Interviewer: The target is Translin from Octopus bimaculoides: MAHESDLTLMFASFQKYLDSEREIREKIREAVNDLEDTAREVLTLLQSIHQVENHERVPEICEKAKGYFSKIKEQYANIASKVPDNQFYRFHDHWRFVTQRLSFLAAFLFYLQYHGLICYEDTAEMLGLRVDRKHGFHLDLEDFLMGLLQLATELVSDKSC

The starting minibinder is: SRRRRERLDELVRKLKDYIYELIRLIHEFEDSHSDHHDHHGPEHHKKLLIRMAETAEKIKDALKEIIREVRY

Computed backbone of the complex, before any changes:
Amino acid sequence: MAHESDLTLMFASFQKYLDSEREIREKIREAVNDLEDTAREVLTLLQSIHQVENHERVPEICEKAKGYFSKIKEQYANIASKVPDNQFYRFHDHWRFVTQRLSFLAAFLFYLQYHGLICYEDTAEMLGLRVDRKHGFHLDLEDFLMGLLQLATELVSDKSC
Amino acid sequence: SRRRRERLDELVRKLKDYIYELIRLIHEFEDSHSDHHDHHGPEHHKKLLIRMAETAEKIKDALKEIIREVRY
């Protein structure tokens, strides 16, 4: 009797834990989807620069793209609010690829405005991400580097420029 | 020009190799740092940091060269 009651309580507790974990992942996925939609808008905007009719409009397009980054900061803060303390790397795969793309977009925007190469710290600042992994939601260095590779590909593509 | 495009293609290939090398070094450094059974000493970690810095410099140089070549 008490033995069966103890097992029932243990299984109920385990099930509650599994339900909580699934809910966390679902909330993260939803928040990441919003960020991915925003990243797609910025990508479409910046890639329009390759169209001949937009050659004179590069400053205008860059200002419009820059305006998205305050929203991106808010979206990362929202994702960060869903991630349990000290569990960044556990859930990192959810935002790994969008972060690589946004690192690329920040680098591309910087290139278009300043004709130079953005650094890691400025990329993190543009995205509203920390550089110190100990204290929060940070820019993963691998994601930044893969973003730079995407920049290089963009600059030489097309077939090109 | 075809020479410019060939130069750019080579720079991108080198950049890709350097980036993957740096990622490998980062993983090695993180593994040795977070493992409680790490038998490597401070000299090993210093050697990794030096190699990482050298590779990062190559990445920076390749990207700056790509930017310069695309501009002209």

All structures and binding effects here are computed predictions, so experiments might show something different.

Does the binder mutant I23V show enhanced predicted affinity over the starting design?

Designer: No, comparable. Valine trims a carbon from this helix 1 side chain, but neither design has a reliable placement on the target to interpret. The starting design remains the parent.

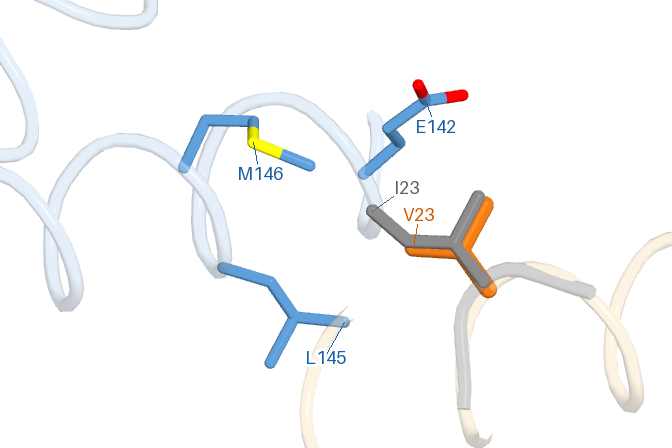
Binder mutation I23V, with the old side chain gray, the new one orange, and target Glu142, Leu145 and Met146 blue. Each close-up shows one of several predicted models, with close polar atoms joined by dashes; a bond that most other predictions lack is treated as absent in the text.

Interviewer: Evaluate L8F/L15F/E30H/R71K: better binder, worse binder, or equivalent?

Designer: A worse binder, as predicted, so the parent stays. With neither design docked convincingly, contacts cannot explain the decline.

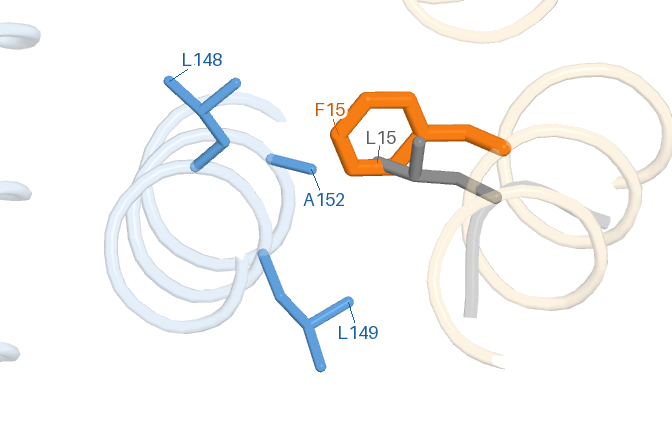
L15F with target Leu148, Leu149 and Ala152.

Interviewer: Is L22F/Y72I predicted to bind less or more avidly than the parent?

Designer: More avidly, and it becomes the parent. A well-defined complex appears, with binder Phe22 on helix 1 lying against target Leu141 and Leu145. The binder's terminal Ile72 makes no lasting contact. The ring plausibly suits those nonpolar leucines, but neither mutation is tested alone.

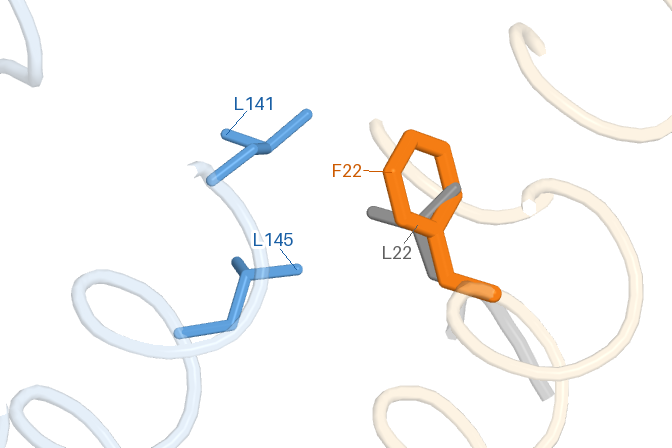
L22F with target Leu141 and Leu145.

Interviewer: Would you expect L8M/L15Q/Y20E/I66V to destabilise the complex?

Designer: Yes, it is likely destabilised. In the parent, binder Leu8, Leu15 and Tyr20 meet target Val156, Leu149 and Met146 respectively, while binder Ile66 grazes target Ala152 and Val156. The mutant has no dependable placement. Polar glutamine and glutamate may suit that greasy surface poorly, though any of the mutations could contribute.

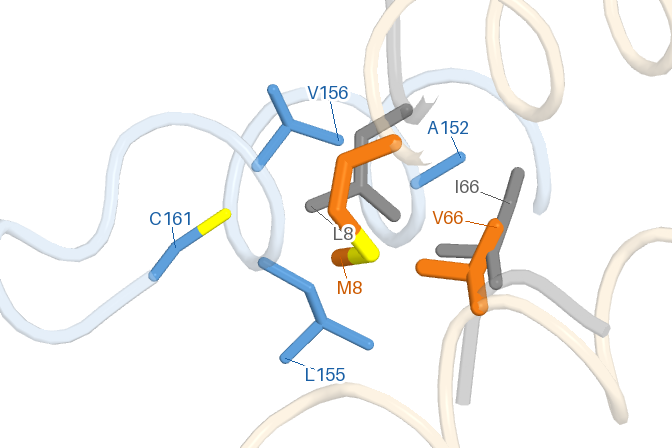
I66V and L8M with target Ala152, Leu155, Val156 and Cys161.

Interviewer: In terms of binding, is L15W/K16Y an improvement or a regression?

Designer: A large predicted regression. Binder Leu15 and Lys16 both rest against target Leu149, and with aromatics there the docking becomes uncertain. Perhaps the rings are too bulky where helix 1 meets the target helix.

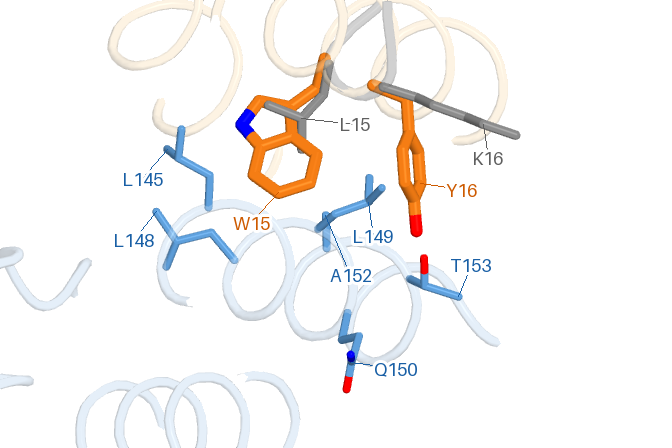
L15W/K16Y laid onto the parent's pose, with target Leu145, Leu148, Leu149, Gln150, Ala152 and Thr153.

Interviewer: Does L63V show enhanced affinity over the parent?

Designer: No, predicted affinity is diminished. Binder Leu63 reaches from helix 2 to target Leu117 and Leu148, whereas the mutant finds no clear position. Valine is also hydrophobic, but it may be too short, and its branching near the backbone suits helices less well.

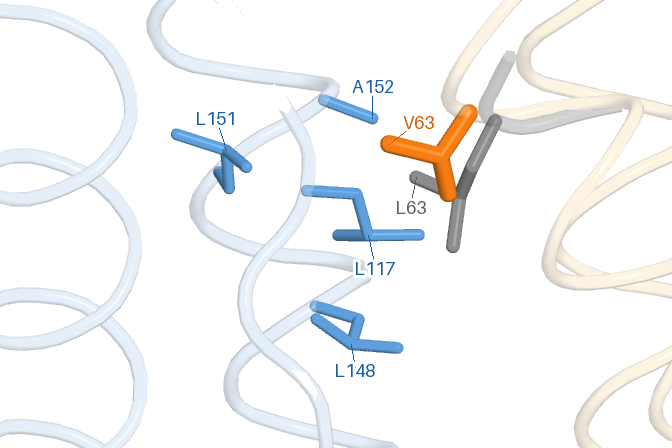
L63V with target Leu117, Leu148, Leu151 and Ala152.

Interviewer: How about R5K/I26N: better, worse, or equivalent?

Designer: A better predicted binder, and the new parent. Binder Lys5 keeps arginine's hydrogen bond to the backbone of target Val156 but loses the salt bridge to target Asp158. Binder Asn26 trades packing against target Leu141 for a hydrogen bond to target Glu142. Binder Ile72 also settles against target Tyr111, adding a backbone hydrogen bond. These gains may outweigh the losses, though the credit cannot be divided.

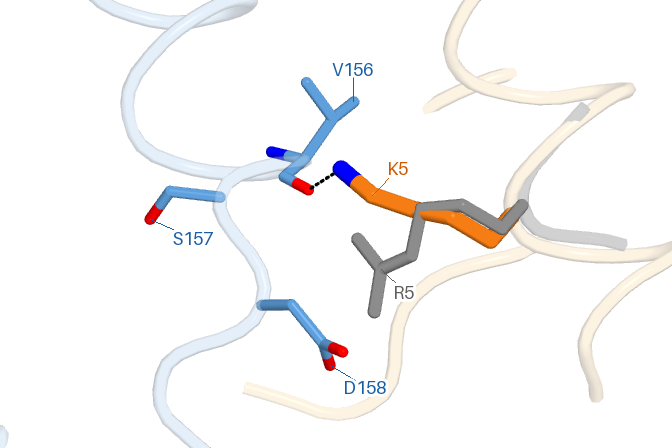
R5K with target Val156, Ser157 and Asp158.

Interviewer: Would Y20A bind less or more avidly?

Designer: Less avidly, by prediction. Binder Tyr20 leans on target Met146, which alanine no longer holds, and binder Ile72 loses its packing against target Tyr111. Methionine pairs well with aromatic rings, so a lone methyl group is probably a poor substitute.

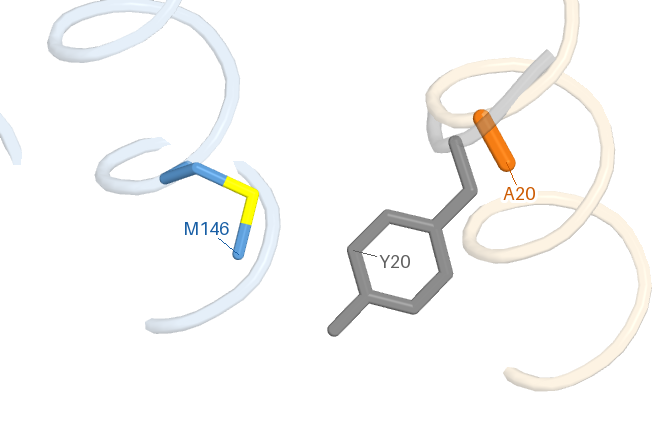
Y20A with target Met146.

Interviewer: Would you expect I66H to destabilise the complex?

Designer: Yes, it is likely destabilised severely. Binder Ile66 on helix 2 sits against target Leu155, and with histidine no trustworthy arrangement emerges. Burying a polar ring beside leucine may leave its nitrogens without hydrogen-bond partners.

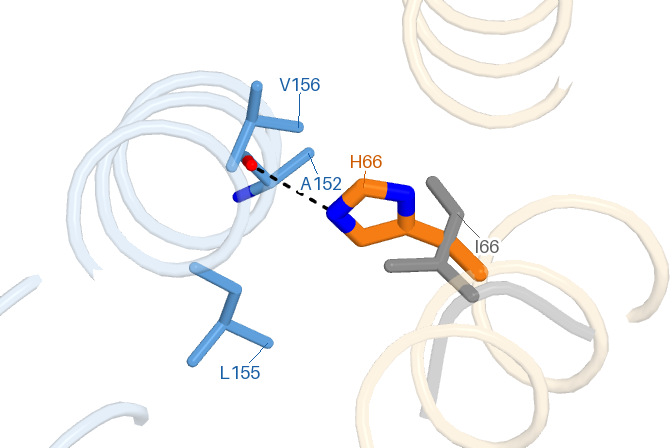
I66H with target Ala152, Leu155 and Val156.

Interviewer: Is L15E/K16I/E30Q/I67G an improvement or a regression?

Designer: A large predicted regression, with no reliable docking. In the parent, binder Leu15 and Lys16 cover target Leu149, binder Glu30 forms a salt bridge with target Arg133, and binder Ile67 meets target Tyr111, Gly116 and Leu117. The mutant puts an acid beside leucine, removes the bridging charge and introduces flexible glycine into helix 2. Any of these could hurt.

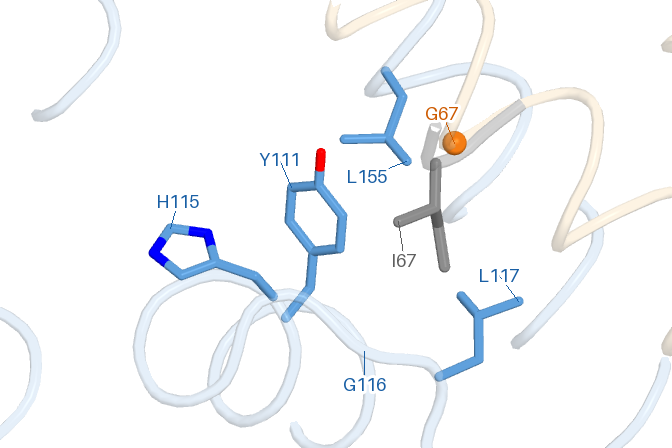
I67G with target Tyr111, His115, Gly116, Leu117 and Leu155.

Interviewer: Does Y20F show enhanced affinity?

Designer: Yes, predicted affinity is enhanced, and the mutation is carried forward. Binder Phe20 contacts target Met146 just as tyrosine does, so contacts alone don't explain the gain. Together with the alanine result, it suggests that the ring is useful and the polar hydroxyl is a cost.

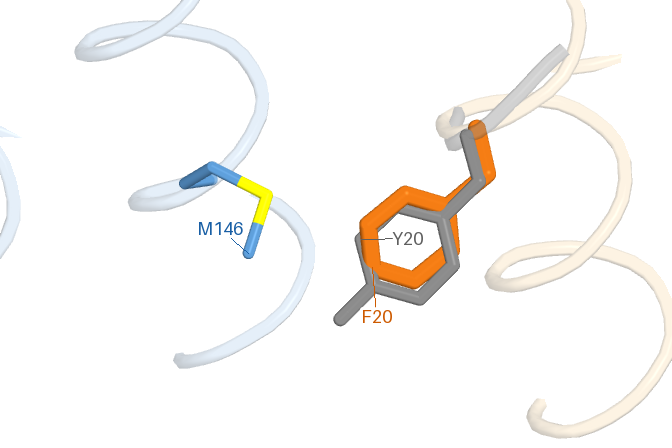
Y20F with target Met146.

Interviewer: Evaluate K16W: better, worse, or equivalent?

Designer: A far worse predicted binder. Tryptophan still touches target Leu149, as lysine does, but binder Val12 loses its contact with target Ala152. The rigid ring may prop helix 1 away, whereas lysine's slender chain can bend to fit.

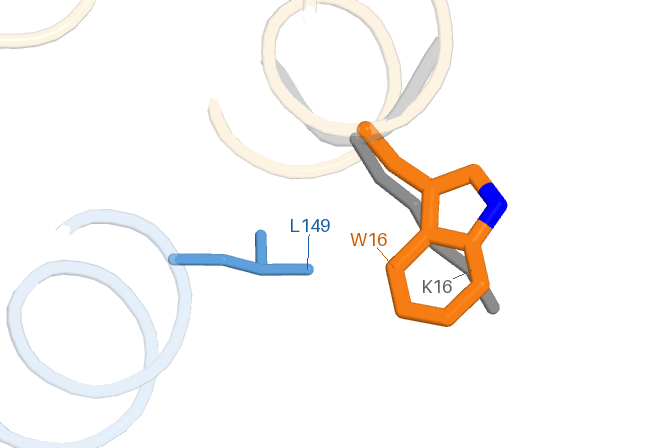
K16W with target Leu149.

Interviewer: Would L8F/R71I bind less or more avidly?

Designer: Far less avidly, in the prediction. Binder Phe8 retains target Val156 and reaches target Lys159, which binder Val70 now also meets. In the binder's tail, Ile71 brushes target Tyr111 and His115, where arginine brushes only the tyrosine. These added contacts don't account for the drop.

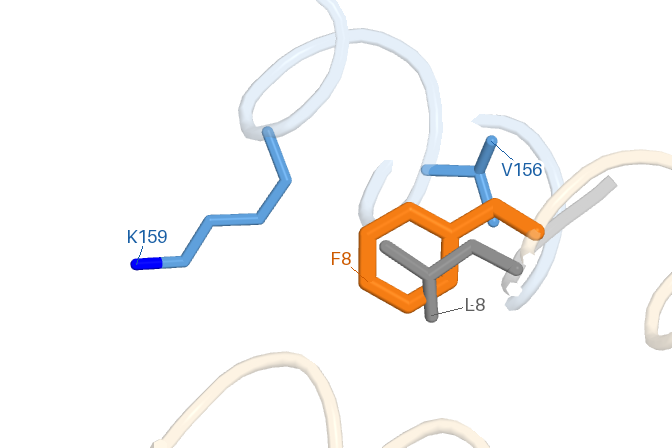
L8F with target Val156 and Lys159.

Interviewer: Would you expect I67F to destabilise the complex?

Designer: No, it is likely stabilised, and this mutant becomes the parent. Binder Phe67 keeps target Tyr111, Gly116 and Leu117, gives up His115, and extends to Leu151 and Leu155. Nearby, binder Lys60 gains target Leu117, while binder Ile66 loses target Leu155. The larger ring seems to fill the space between the target's loop and helices better.

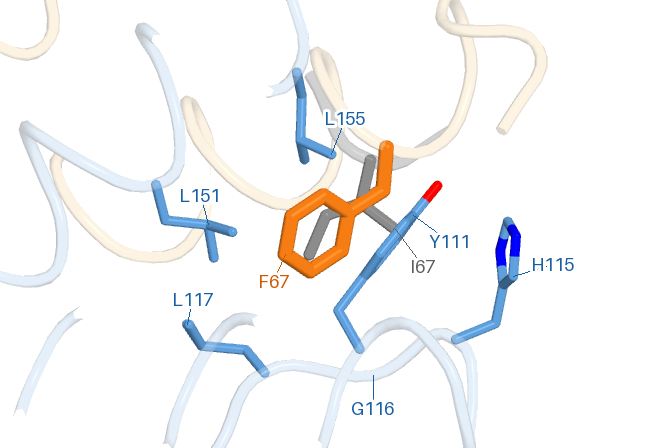
I67F with target Tyr111, His115, Gly116, Leu117, Leu151 and Leu155.

Interviewer: Is L15E/F67L/E69L/R71L an improvement or a regression?

Designer: A large predicted regression. Binder Glu15 only skims target Leu149 and Ala152, and binder Leu67 keeps just target Tyr111 and Leu155. Binder position 69 stays out of contact, while Leu71 now grazes target Tyr111 and His115. Elsewhere, contacts appear at target Ser160 and Ala152, but binder Lys60 loses its packing and Ile72 its hydrogen bond. The charge near leucine and the missing ring are plausible causes, neither isolated here.

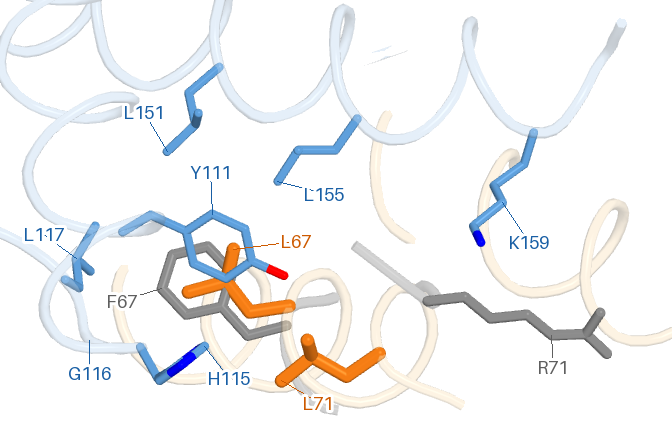
F67L and R71L with target Tyr111, His115, Leu117, Leu151 and Leu155.

Interviewer: Does K5Q/H27R/K60Q/L63F show enhanced affinity?

Designer: Yes, modelled affinity is enhanced, making it the parent. Binder Phe63 keeps target Leu117 and Leu148 and adds Leu151 and Ala152. Binder Arg27 replaces histidine's hydrogen bond and packing at target Glu142 with a salt bridge. Binder Gln5 restores the hydrogen bond to target Val156's backbone, which lysine no longer holds, while binder Gln60 lets go of target Leu117.

Packing also shifts: binder Ile66 regains target Leu155, but binder Leu15, Phe22 and Phe67 release target Leu149, Leu141 and Leu151 respectively. Broader hydrophobic coverage and charge pairing may both help, but the gain belongs to the whole set.

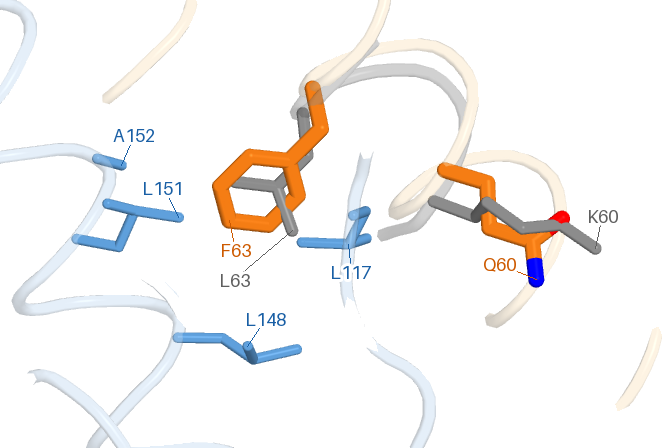
L63F and K60Q with target Leu117, Leu148, Leu151 and Ala152.

Interviewer: Evaluate V12E: better, worse, or equivalent?

Designer: Equivalent in predicted binding, so the parent stays. Binder Val12 rests on target Ala152 and Val156. Glutamate keeps the latter contact and meets target Thr153, hydrogen bonding to it. That polar partner may offset the cost of introducing a charge.

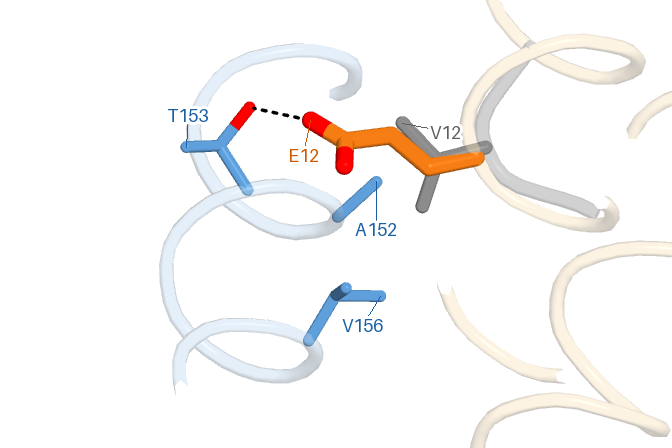
V12E with target Ala152, Thr153 and Val156.

Interviewer: Would D9M/E30Y/F67Y/I72H bind less or more avidly?

Designer: Less avidly, as modelled. Binder Met9, like aspartate, only grazes target Val156. Binder Tyr30 swaps the salt bridge with target Arg133 for packing, and binder His72 loses isoleucine's light contacts around target Tyr111. Binder Tyr67 adds target His115 and a hydrogen bond to Gly116's backbone, and binder Phe22 regains target Leu141. Losing the charge pair or burying a hydroxyl might outweigh those additions.

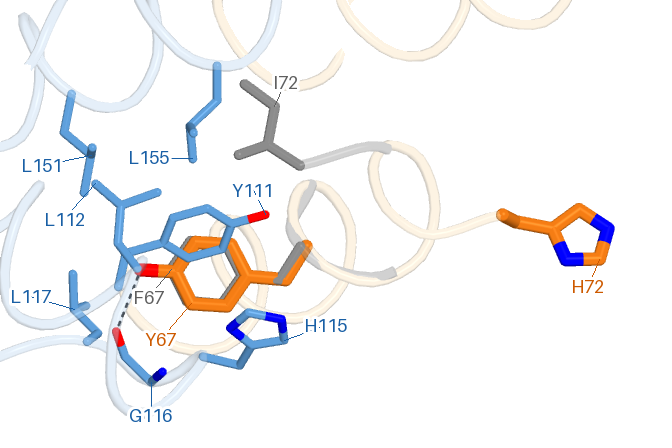
F67Y and I72H with target Tyr111, Leu112, His115, Gly116, Leu117 and Leu155.

Interviewer: Would you expect H44R to destabilise the complex?

Designer: No, stability likely stays the same, and the parent is kept. Neither side chain at this helix 2 position engages the target consistently, which probably explains the tolerance.

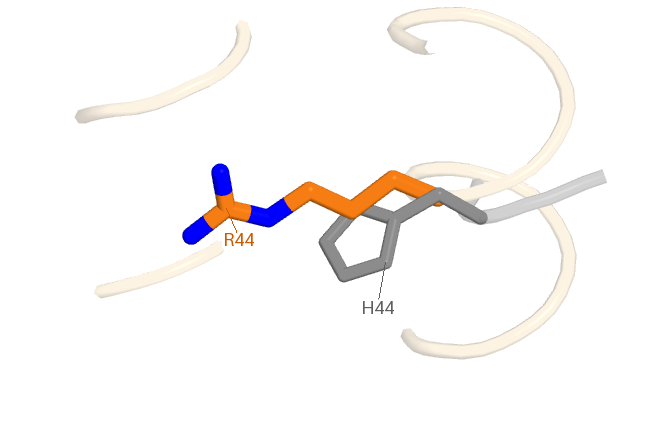
H44R, with no target residue close enough to be drawn.

Interviewer: Which design is best overall?

Designer: The one carrying R5Q/Y20F/L22F/I26N/H27R/K60Q/L63F/I67F/Y72I, which is predicted to bind far better than the start: SRRRQERLDELVRKLKDYIFEFIRLNREFEDSHSDHHDHHGPEHHKKLLIRMAETAEKIQDAFKEIFREVRI

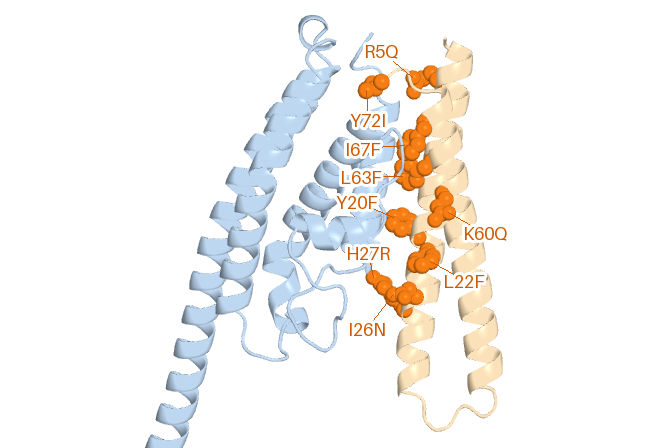
The final complex, with the target pale blue, the binder pale orange and side chains that differ from the start as orange spheres.

Interviewer: What does this target want from a binder?

Designer: The predictions favor a fitted hydrophobic face against its leucine-rich helix. On binder helix 1, Leu8 and Val12 cover target Val156, Lys16 and Ile19 meet target Leu149, and Phe20 and Phe22 meet target Met146 and Leu145. On helix 2, they favor phenylalanines at 63 and 67 around target Leu117, with binder Ile66 and the tail's Val70 against target Leu155.

At the edges, the favored design supplies polar partners: binder Arg27 for target Glu142, binder Glu30 for target Arg133, and binder Gln5 for target Val156's backbone, though none is tested alone.

The predictions disfavor shrinking binder positions 20 or 63, tryptophan at 16 and histidine at 66. Every mutant replacing binder Leu8 or Leu15 also fares worse, always alongside other mutations. Aromatic rings appear to help only where there is room, and extra contacts alone do not ensure better predicted binding.